# A nanobody against a bacterial GTP cyclohydrolase 1 type 2 homolog

One loop glutamate stood out on the target, a bacterial GTP cyclohydrolase 1 type 2 homolog: the starting nanobody's CDR3 both leaned on it and hydrogen-bonded to it. The rest of the site mixed charged and aromatic side chains. All structures and outcomes here came from computation, and none from experiment.

Target sequence: MANRDEILNYLNDLLNVTEFDDYCVNGMQVEGKEDVKKIVLGVSVSQRLFQQAIEKNADMILVHHGIFWKSDAQPFSLTGIFRERLALLLKNDINLLAYHLPLDAHPEFGNNAMIMKKLNIKPIKPVEIGFLGELKTKIKWDEFINQINEKIETESQVFHFGTEYVQKVLILSGGSSRYYFLTKENGADVFIGGDIKENIVRELEETNVNYINAWHYNTEKFGVQALVEIITKKFAVRCEFIDIPNPV

Starting nanobody: EVQLVESGGGLVQPGGSLRLSCAASGFDIDLRWTSWVRQAPGKGLEWIGRIGPSGSINYNPSLKSLVTISRDNSKNTLYLQMNSLRAEDTATYYCATHSSIFWRRSELAYWGQGTTVTVSS

This is the structural model for those sequences.
Amino acid sequence: MANRDEILNYLNDLLNVTEFDDYCVNGMQVEGKEDVKKIVLGVSVSQRLFQQAIEKNADMILVHHGIFWKSDAQPFSLTGIFRERLALLLKNDINLLAYHLPLDAHPEFGNNAMIMKKLNIKPIKPVEIGFLGELKTKIKWDEFINQINEKIETESQVFHFGTEYVQKVLILSGGSSRYYFLTKENGADVFIGGDIKENIVRELEETNVNYINAWHYNTEKFGVQALVEIITKKFAVRCEFIDIPNPV
Amino acid sequence: EVQLVESGGGLVQPGGSLRLSCAASGFDIDLRWTSWVRQAPGKGLEWIGRIGPSGSINYNPSLKSLVTISRDNSKNTLYLQMNSLRAEDTATYYCATHSSIFWRRSELAYWGQGTTVTVSS
């Protein structure tokens, strides 16, 4: 078992949380018991995740998408879904930690770094919280799509408005489609993101950008999964990732 | 091309109020961090604050009680509301975009030409 605050301080330092202008409250979101034996990890908060964590006797839950956001409406009140989620944690004395942009950006085990590793893409440089990388050789569009769907385990939505062959890849997980302008700014042949918006489709077409929506949940599992091994190597705790599939 | 155009400056009496505007073109104002910066006559640049893609706002602590930053995405325009103005608030006011979207440490990349505010009794 390990001390909650030692785990918190270790993760905050590891993920460089103070270096980001984030709208998520990174780190501790809900304080629970001090002694931690079991940690459950998931992508996003939900009653499903919290109830499974309770069933598994979790002392701490660690997520990529937390309950508290700096952009939350004011005035703040504990009603509806928000109340129900908090009650599950408070009644069971469970800690909630969240790591948003820091866990996207980490160059070794962050969401975007792990996507590069899965696709055998060599990193060139960081681009915001994502990366520009390069495939060993040029490959055709259809072949690249098949690799993404197989290796990320997703059914991507594709927008082929640019070149037939791809080699330089911009990867920026989650709700990132509106940042498609970074594609040509960084000389990338294709941009892999995790969403699409109605107005962005025509903008992709008009700017001749190749875009792949690999979906939000499916692009953001990897960081929390990587933390399982990192935490169990550092602390005497049990960690378990719980997969709660999301079609977006 | 990225362009920023400030407006709304002018002469105002001490204790008065002004709202400055910064109209952006060549990019969507809600996709980048954009700052207000001022320069009093004969002085260096003073950072006022900024607003980012998520709507998060950071203020210079020494000016936080004096100003309010807001944004209207439909008009692609950033605003600086200033109240209880004093002679020391006389300056040229600039808006400028940041080079980074998600990182706290970023440089100001593109600047407007500025709008002059004079507070005079």

Numbering runs sequentially along each chain rather than by an antibody scheme.

## 1. W103R

W103R, in CDR3, scored level with the starting design and was not kept. Tryptophan had rested against the target's Glu19, Phe20, Ala105 and Glu128, hydrogen-bonding to the Glu128 backbone. Arginine retained Phe20 and formed a salt bridge with Glu19, but neighboring binder residues also lost bonds to Glu128, suggesting an even trade.

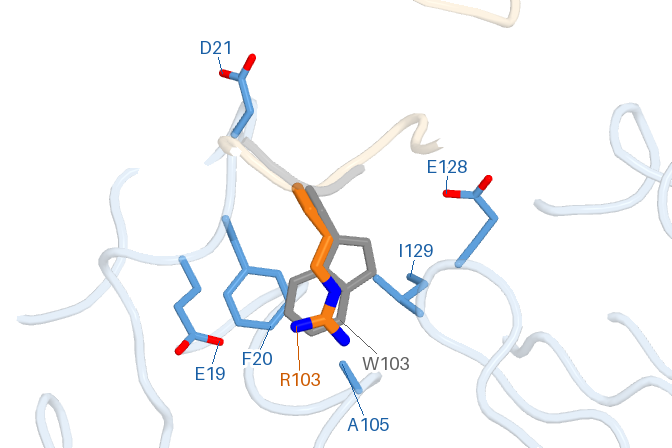
W103R beside target Glu19, Phe20 and Glu128, with the old side chain gray, the new one orange and target residues blue. Throughout, dashed lines are the polar contacts of just the one model drawn; the text goes by what most predictions agree on, which may be fewer bonds.

## 2. L31H, R50N, R105H

The predicted effect of L31H, R50N and R105H, one in each CDR, was negative. Binder Leu31 had lain against target Arg178 and Phe181, Arg50 had paired with target Asp21, and Arg105 had only grazed target Glu19. The variant could not be placed reliably, leaving the cause unresolved.

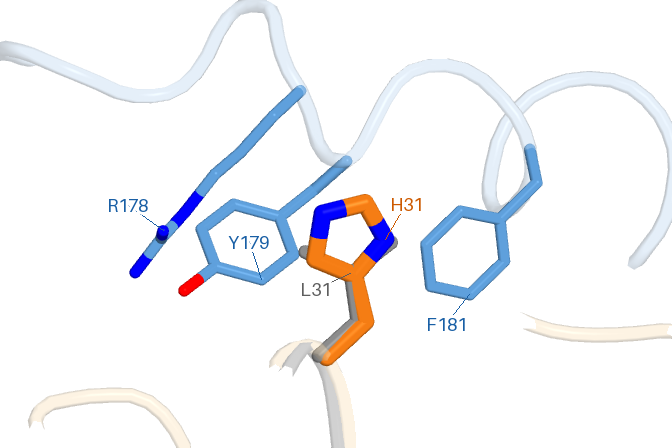
L31H laid onto the earlier pose, near target Arg178, Tyr179 and Phe181.

## 3. S100G

S100G, in CDR3, was computed to be neutral and was set aside. The serine's hydrogen bond to target Glu128 disappeared, while target Asp21 exchanged its salt bridge with binder Arg50 for hydrogen bonds from binder Ser54 and Ser56. The hydroxyl seemed dispensable.

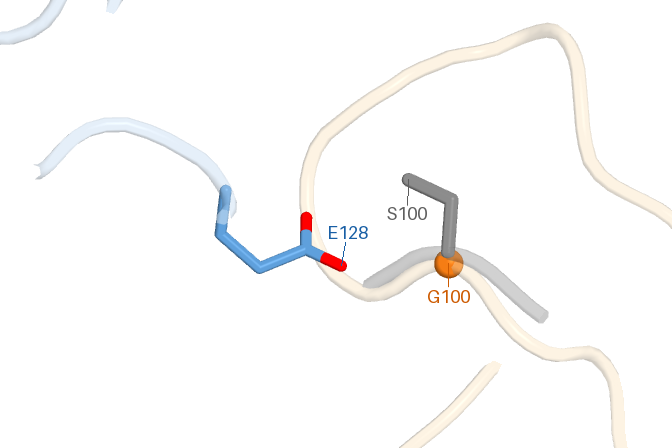
S100G beside target Glu128.

## 4. S54L, F102Q, R105S

Together, S54L, F102Q and R105S scored below the starting design. Binder Ser54 had touched target Tyr23, and binder Phe102 had nestled among the target's Leu101, Glu128, Ile129 and Tyr179. Polar glutamine plausibly suited that largely hydrophobic patch poorly, but no dependable complex emerged, and the other replacements may have contributed.

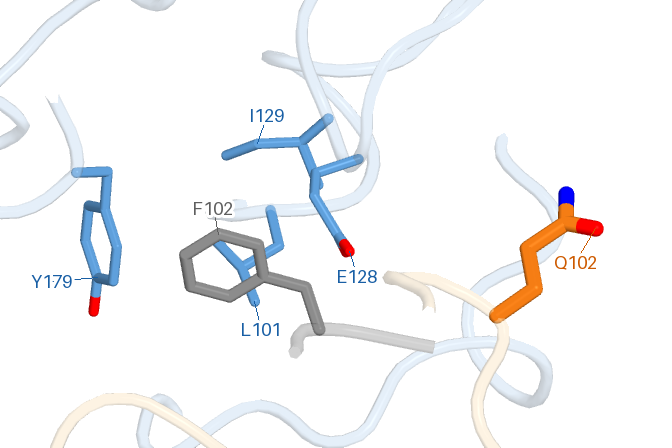
F102Q laid onto the earlier pose, among target Leu101, Glu128, Ile129 and Tyr179.

## 5. L31D, W33Q, F102L

L31D, W33Q and F102L were expected to reduce affinity. They put a charge where leucine had met target Phe181, removed the indole lying on target Asp21, and shrank the side chain facing target Ile129. Lost nonpolar packing was a reasonable guess, though the binding geometry was uncertain.

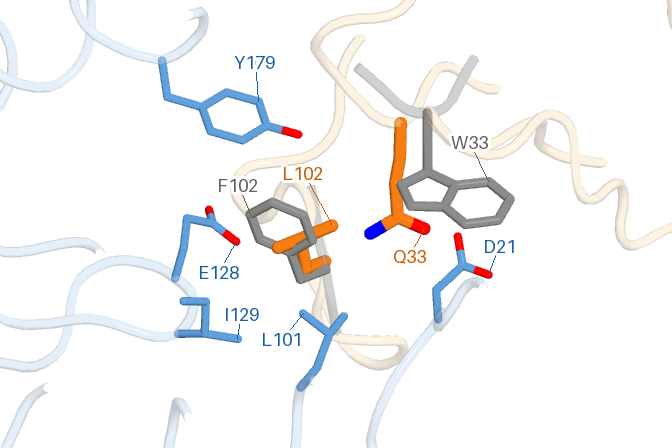
F102L and W33Q with target Asp21, Leu101, Ile129 and Tyr179.

## 6. D28P, P53V, I101S

D28P, P53V and I101S scored far above the start, and this variant became the best design so far. In CDR1, where Asp28 had lacked a steady partner, Pro28 and its neighbor Phe27 settled against target Phe181. Val53 in CDR2 reached target Tyr23. Binder Ser101 gave up isoleucine's packing but kept the backbone hydrogen bond to target Glu128 and added another through its hydroxyl. Some contacts went, including the binder's Arg50 salt bridge, and this variant alone could not apportion the gain.

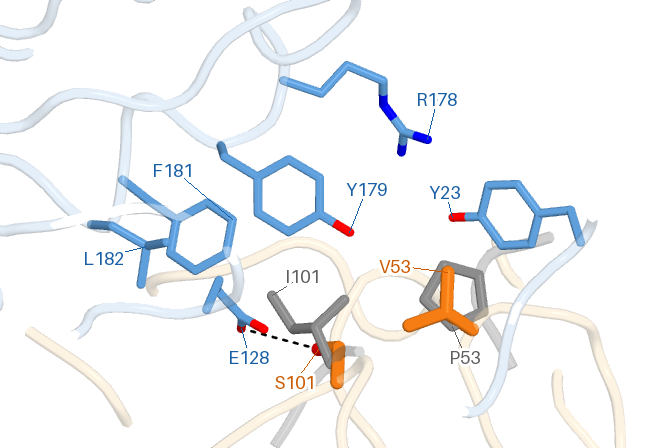
I101S and P53V with target Tyr23, Glu128, Arg178 and Tyr179.

## 7. I57T, W103R, A109D

The combination of I57T, W103R and A109D was computed to be favorable and was carried forward. Binder Arg103 again paired with target Glu19 and lay on target Phe20, while binder Ser101 lost its side-chain bond. Binder positions 57 and 109 made no lasting contact before or after. Arginine was thus the likeliest contributor, although it had been neutral in the starting background.

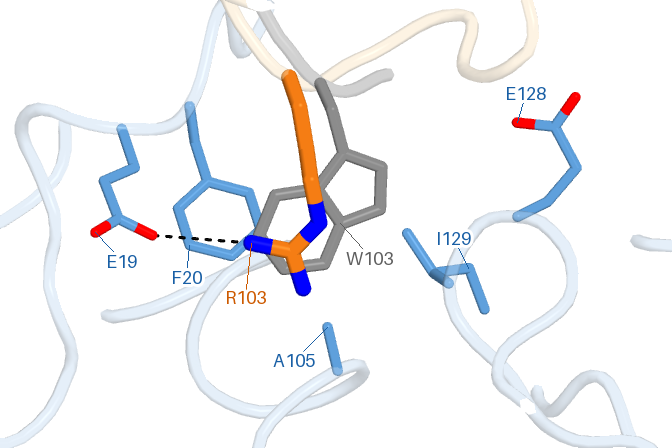
W103R near target Glu19, Phe20, Ala105 and Glu128.

## 8. W33A

W33A, in CDR1, had a positive predicted effect and was retained. Alanine abandoned the indole's contact with target Asp21, and binder Arg50 recovered its salt bridge to that carboxylate. Binder Ser54 and Ser101 also regained contacts with target Tyr23 and Glu128, respectively. Perhaps the bulky ring had obstructed a better partner for the aspartate.

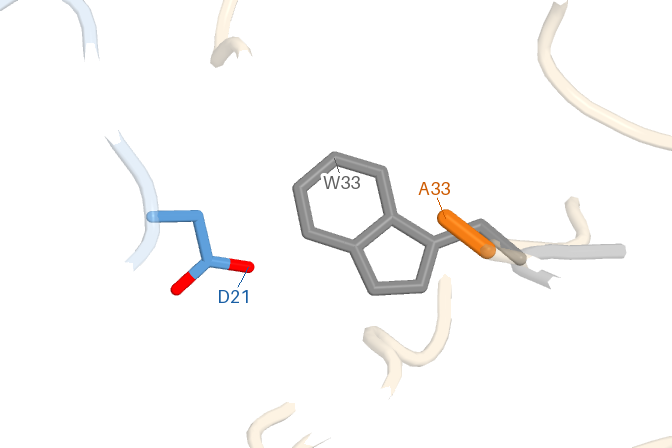
W33A beside target Asp21.

## 9. R103W

The reversion R103W scored far below the best design so far. Tryptophan forfeited the salt bridge to target Glu19 and lodged among the target's Asn16, Phe20, Ala105 and Pro126. New hydrogen bonds formed elsewhere, but binder Ser101 let go of target Glu128, and binder Arg50 of target Asp21. In this background, accommodating the indole apparently pulled the interface out of register.

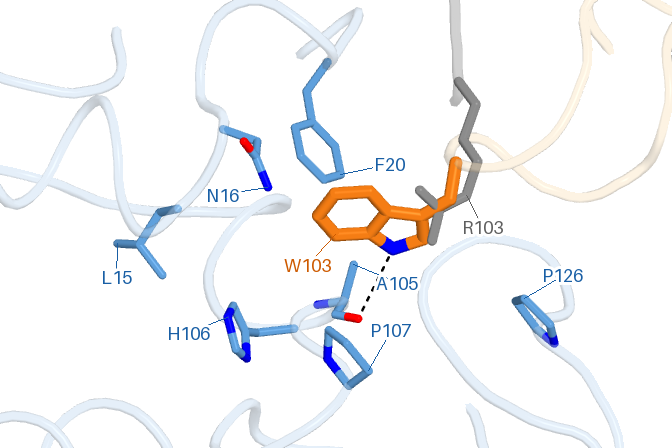
R103W near target Asn16, Phe20, Ala105 and Pro126, with the old binder laid onto the new pose.

## 10. D30M, L31V, R103I

D30M, L31V and R103I were expected to reduce affinity sharply. Binder Asp30 had paired with target Arg178, and binder Arg103 with target Glu19; neither nonpolar replacement could do so. Since Val31 kept leucine's packing partners and Ile103 still touched target Phe20, the missing salt bridges offered the simplest explanation.

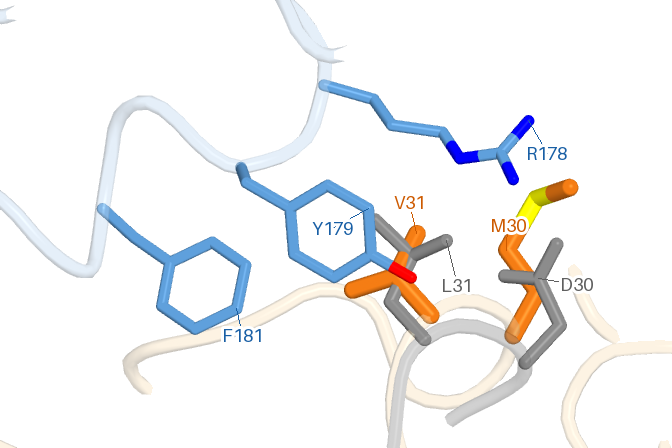
L31V and D30M with target Arg178, Tyr179 and Phe181.

## 11. F27L, R32M, S101G

For F27L, R32M and S101G, the predicted effect was negative. Binder Leu27 merely brushed target Phe181, Met32 could not replace arginine's salt bridge to target Glu185, and Gly101 held target Glu128 by its backbone bond alone. Binder Arg103 also left target Glu19. Any of these losses could have mattered.

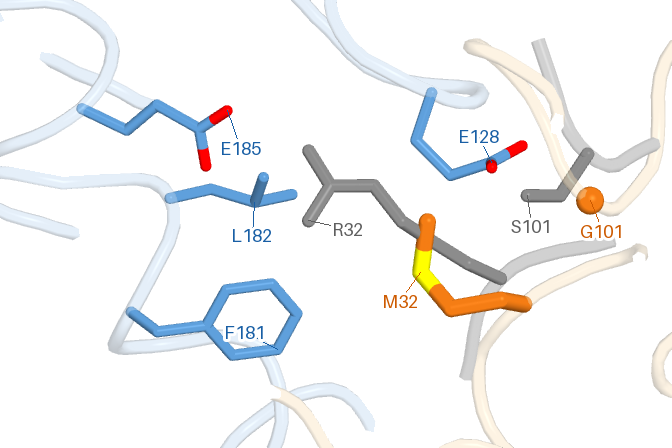
S101G and R32M with target Glu128, Phe181 and Glu185.

## 12. S101I

S101I alone was computed to be strongly unfavorable. It removed the hydroxyl that bonded to target Glu128, and the nanobody no longer had a trustworthy placement. Isoleucine had fitted the starting interface, so the remodeled one probably depended more on a small polar residue here.

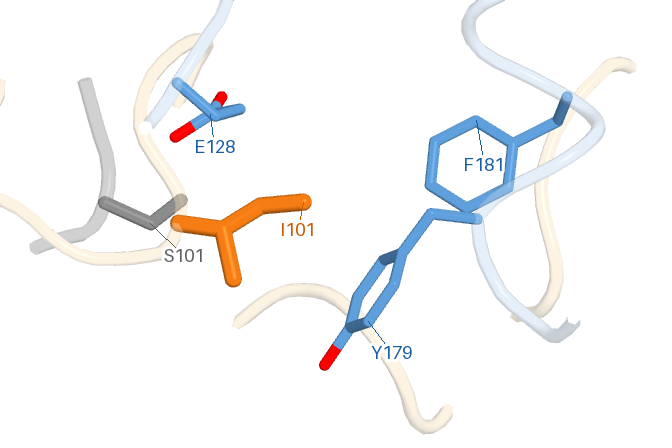
S101I near target Glu128, Tyr179 and Phe181.

## 13. R104Y

R104Y, in CDR3, left the prediction essentially unchanged and was not adopted. Tyrosine lost arginine's hydrogen bonds to the backbone of target Thr18 and Phe20, but removed a positive charge near target Lys70, possibly in compensation. The main-chain bond to target Glu19 and the packing on Phe20 survived.

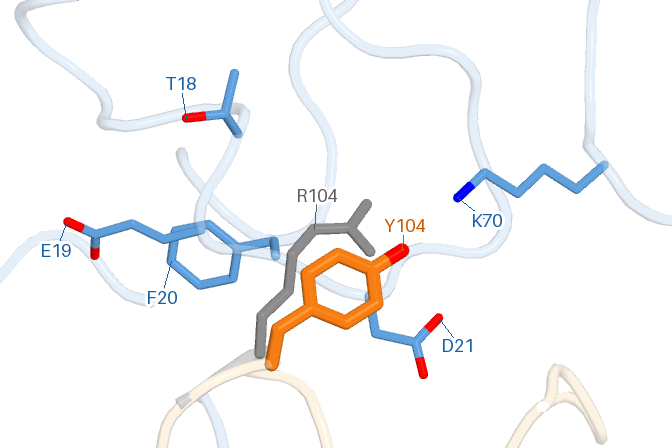
R104Y with target Thr18, Glu19, Phe20, Asp21 and Lys70.

## 14. L31E, S100N, F102W

With L31E, S100N and F102W, the variant scored far below the best design so far. Glutamate brought charge to a binder position that had packed against target Tyr179 and Phe181, and tryptophan may have crowded the patch around target Ile129. Binder Ser100 had made little contact. Without a reliable complex, these explanations remained conjecture.

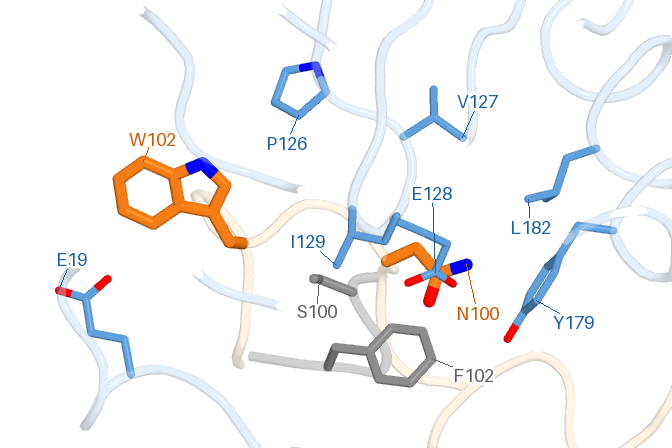
F102W and S100N laid onto the earlier pose, near target Glu128, Ile129 and Tyr179.

## What this target wants from a binder

The best design overall was variant 8, carrying D28P, W33A, P53V, I57T, I101S, W103R and A109D. It scored far above the start, with a confidently predicted interface.

Final nanobody: EVQLVESGGGLVQPGGSLRLSCAASGFPIDLRATSWVRQAPGKGLEWIGRIGVSGSTNYNPSLKSLVTISRDNSKNTLYLQMNSLRAEDTATYYCATHSSSFRRRSELDYWGQGTTVTVSS

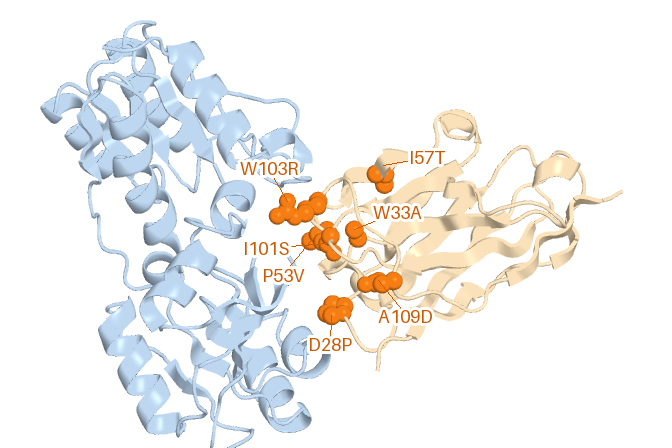
The final complex, with the target pale blue, the binder pale orange and side chains that differ from the start as orange spheres.

In CDR3, the predictions most clearly favored small, polar Ser101 against target Glu128 and positively charged Arg103 against target Glu19; restoring either original hydrophobic residue was very costly. Binder Phe102 covered the target's Tyr23, Leu101, Ile129 and Tyr179. Every variant replacing it scored lower, though none changed it alone. Binder position 104 accepted arginine or tyrosine, both preserving the main-chain bond.

In CDR1, the favored arrangement put nonpolar Phe27, Pro28 and Leu31 around target Phe181, with binder Asp30 and Arg32 pairing with target Arg178 and Glu185, although that evidence came from grouped replacements. At binder position 33, alanine was preferred to tryptophan, apparently letting Arg50 of CDR2 reach target Asp21. Overall, the predictions argued against making the nonpolar contacts at binder positions 31 and 102 polar, and against trading the finished interface's salt bridges for hydrophobic side chains.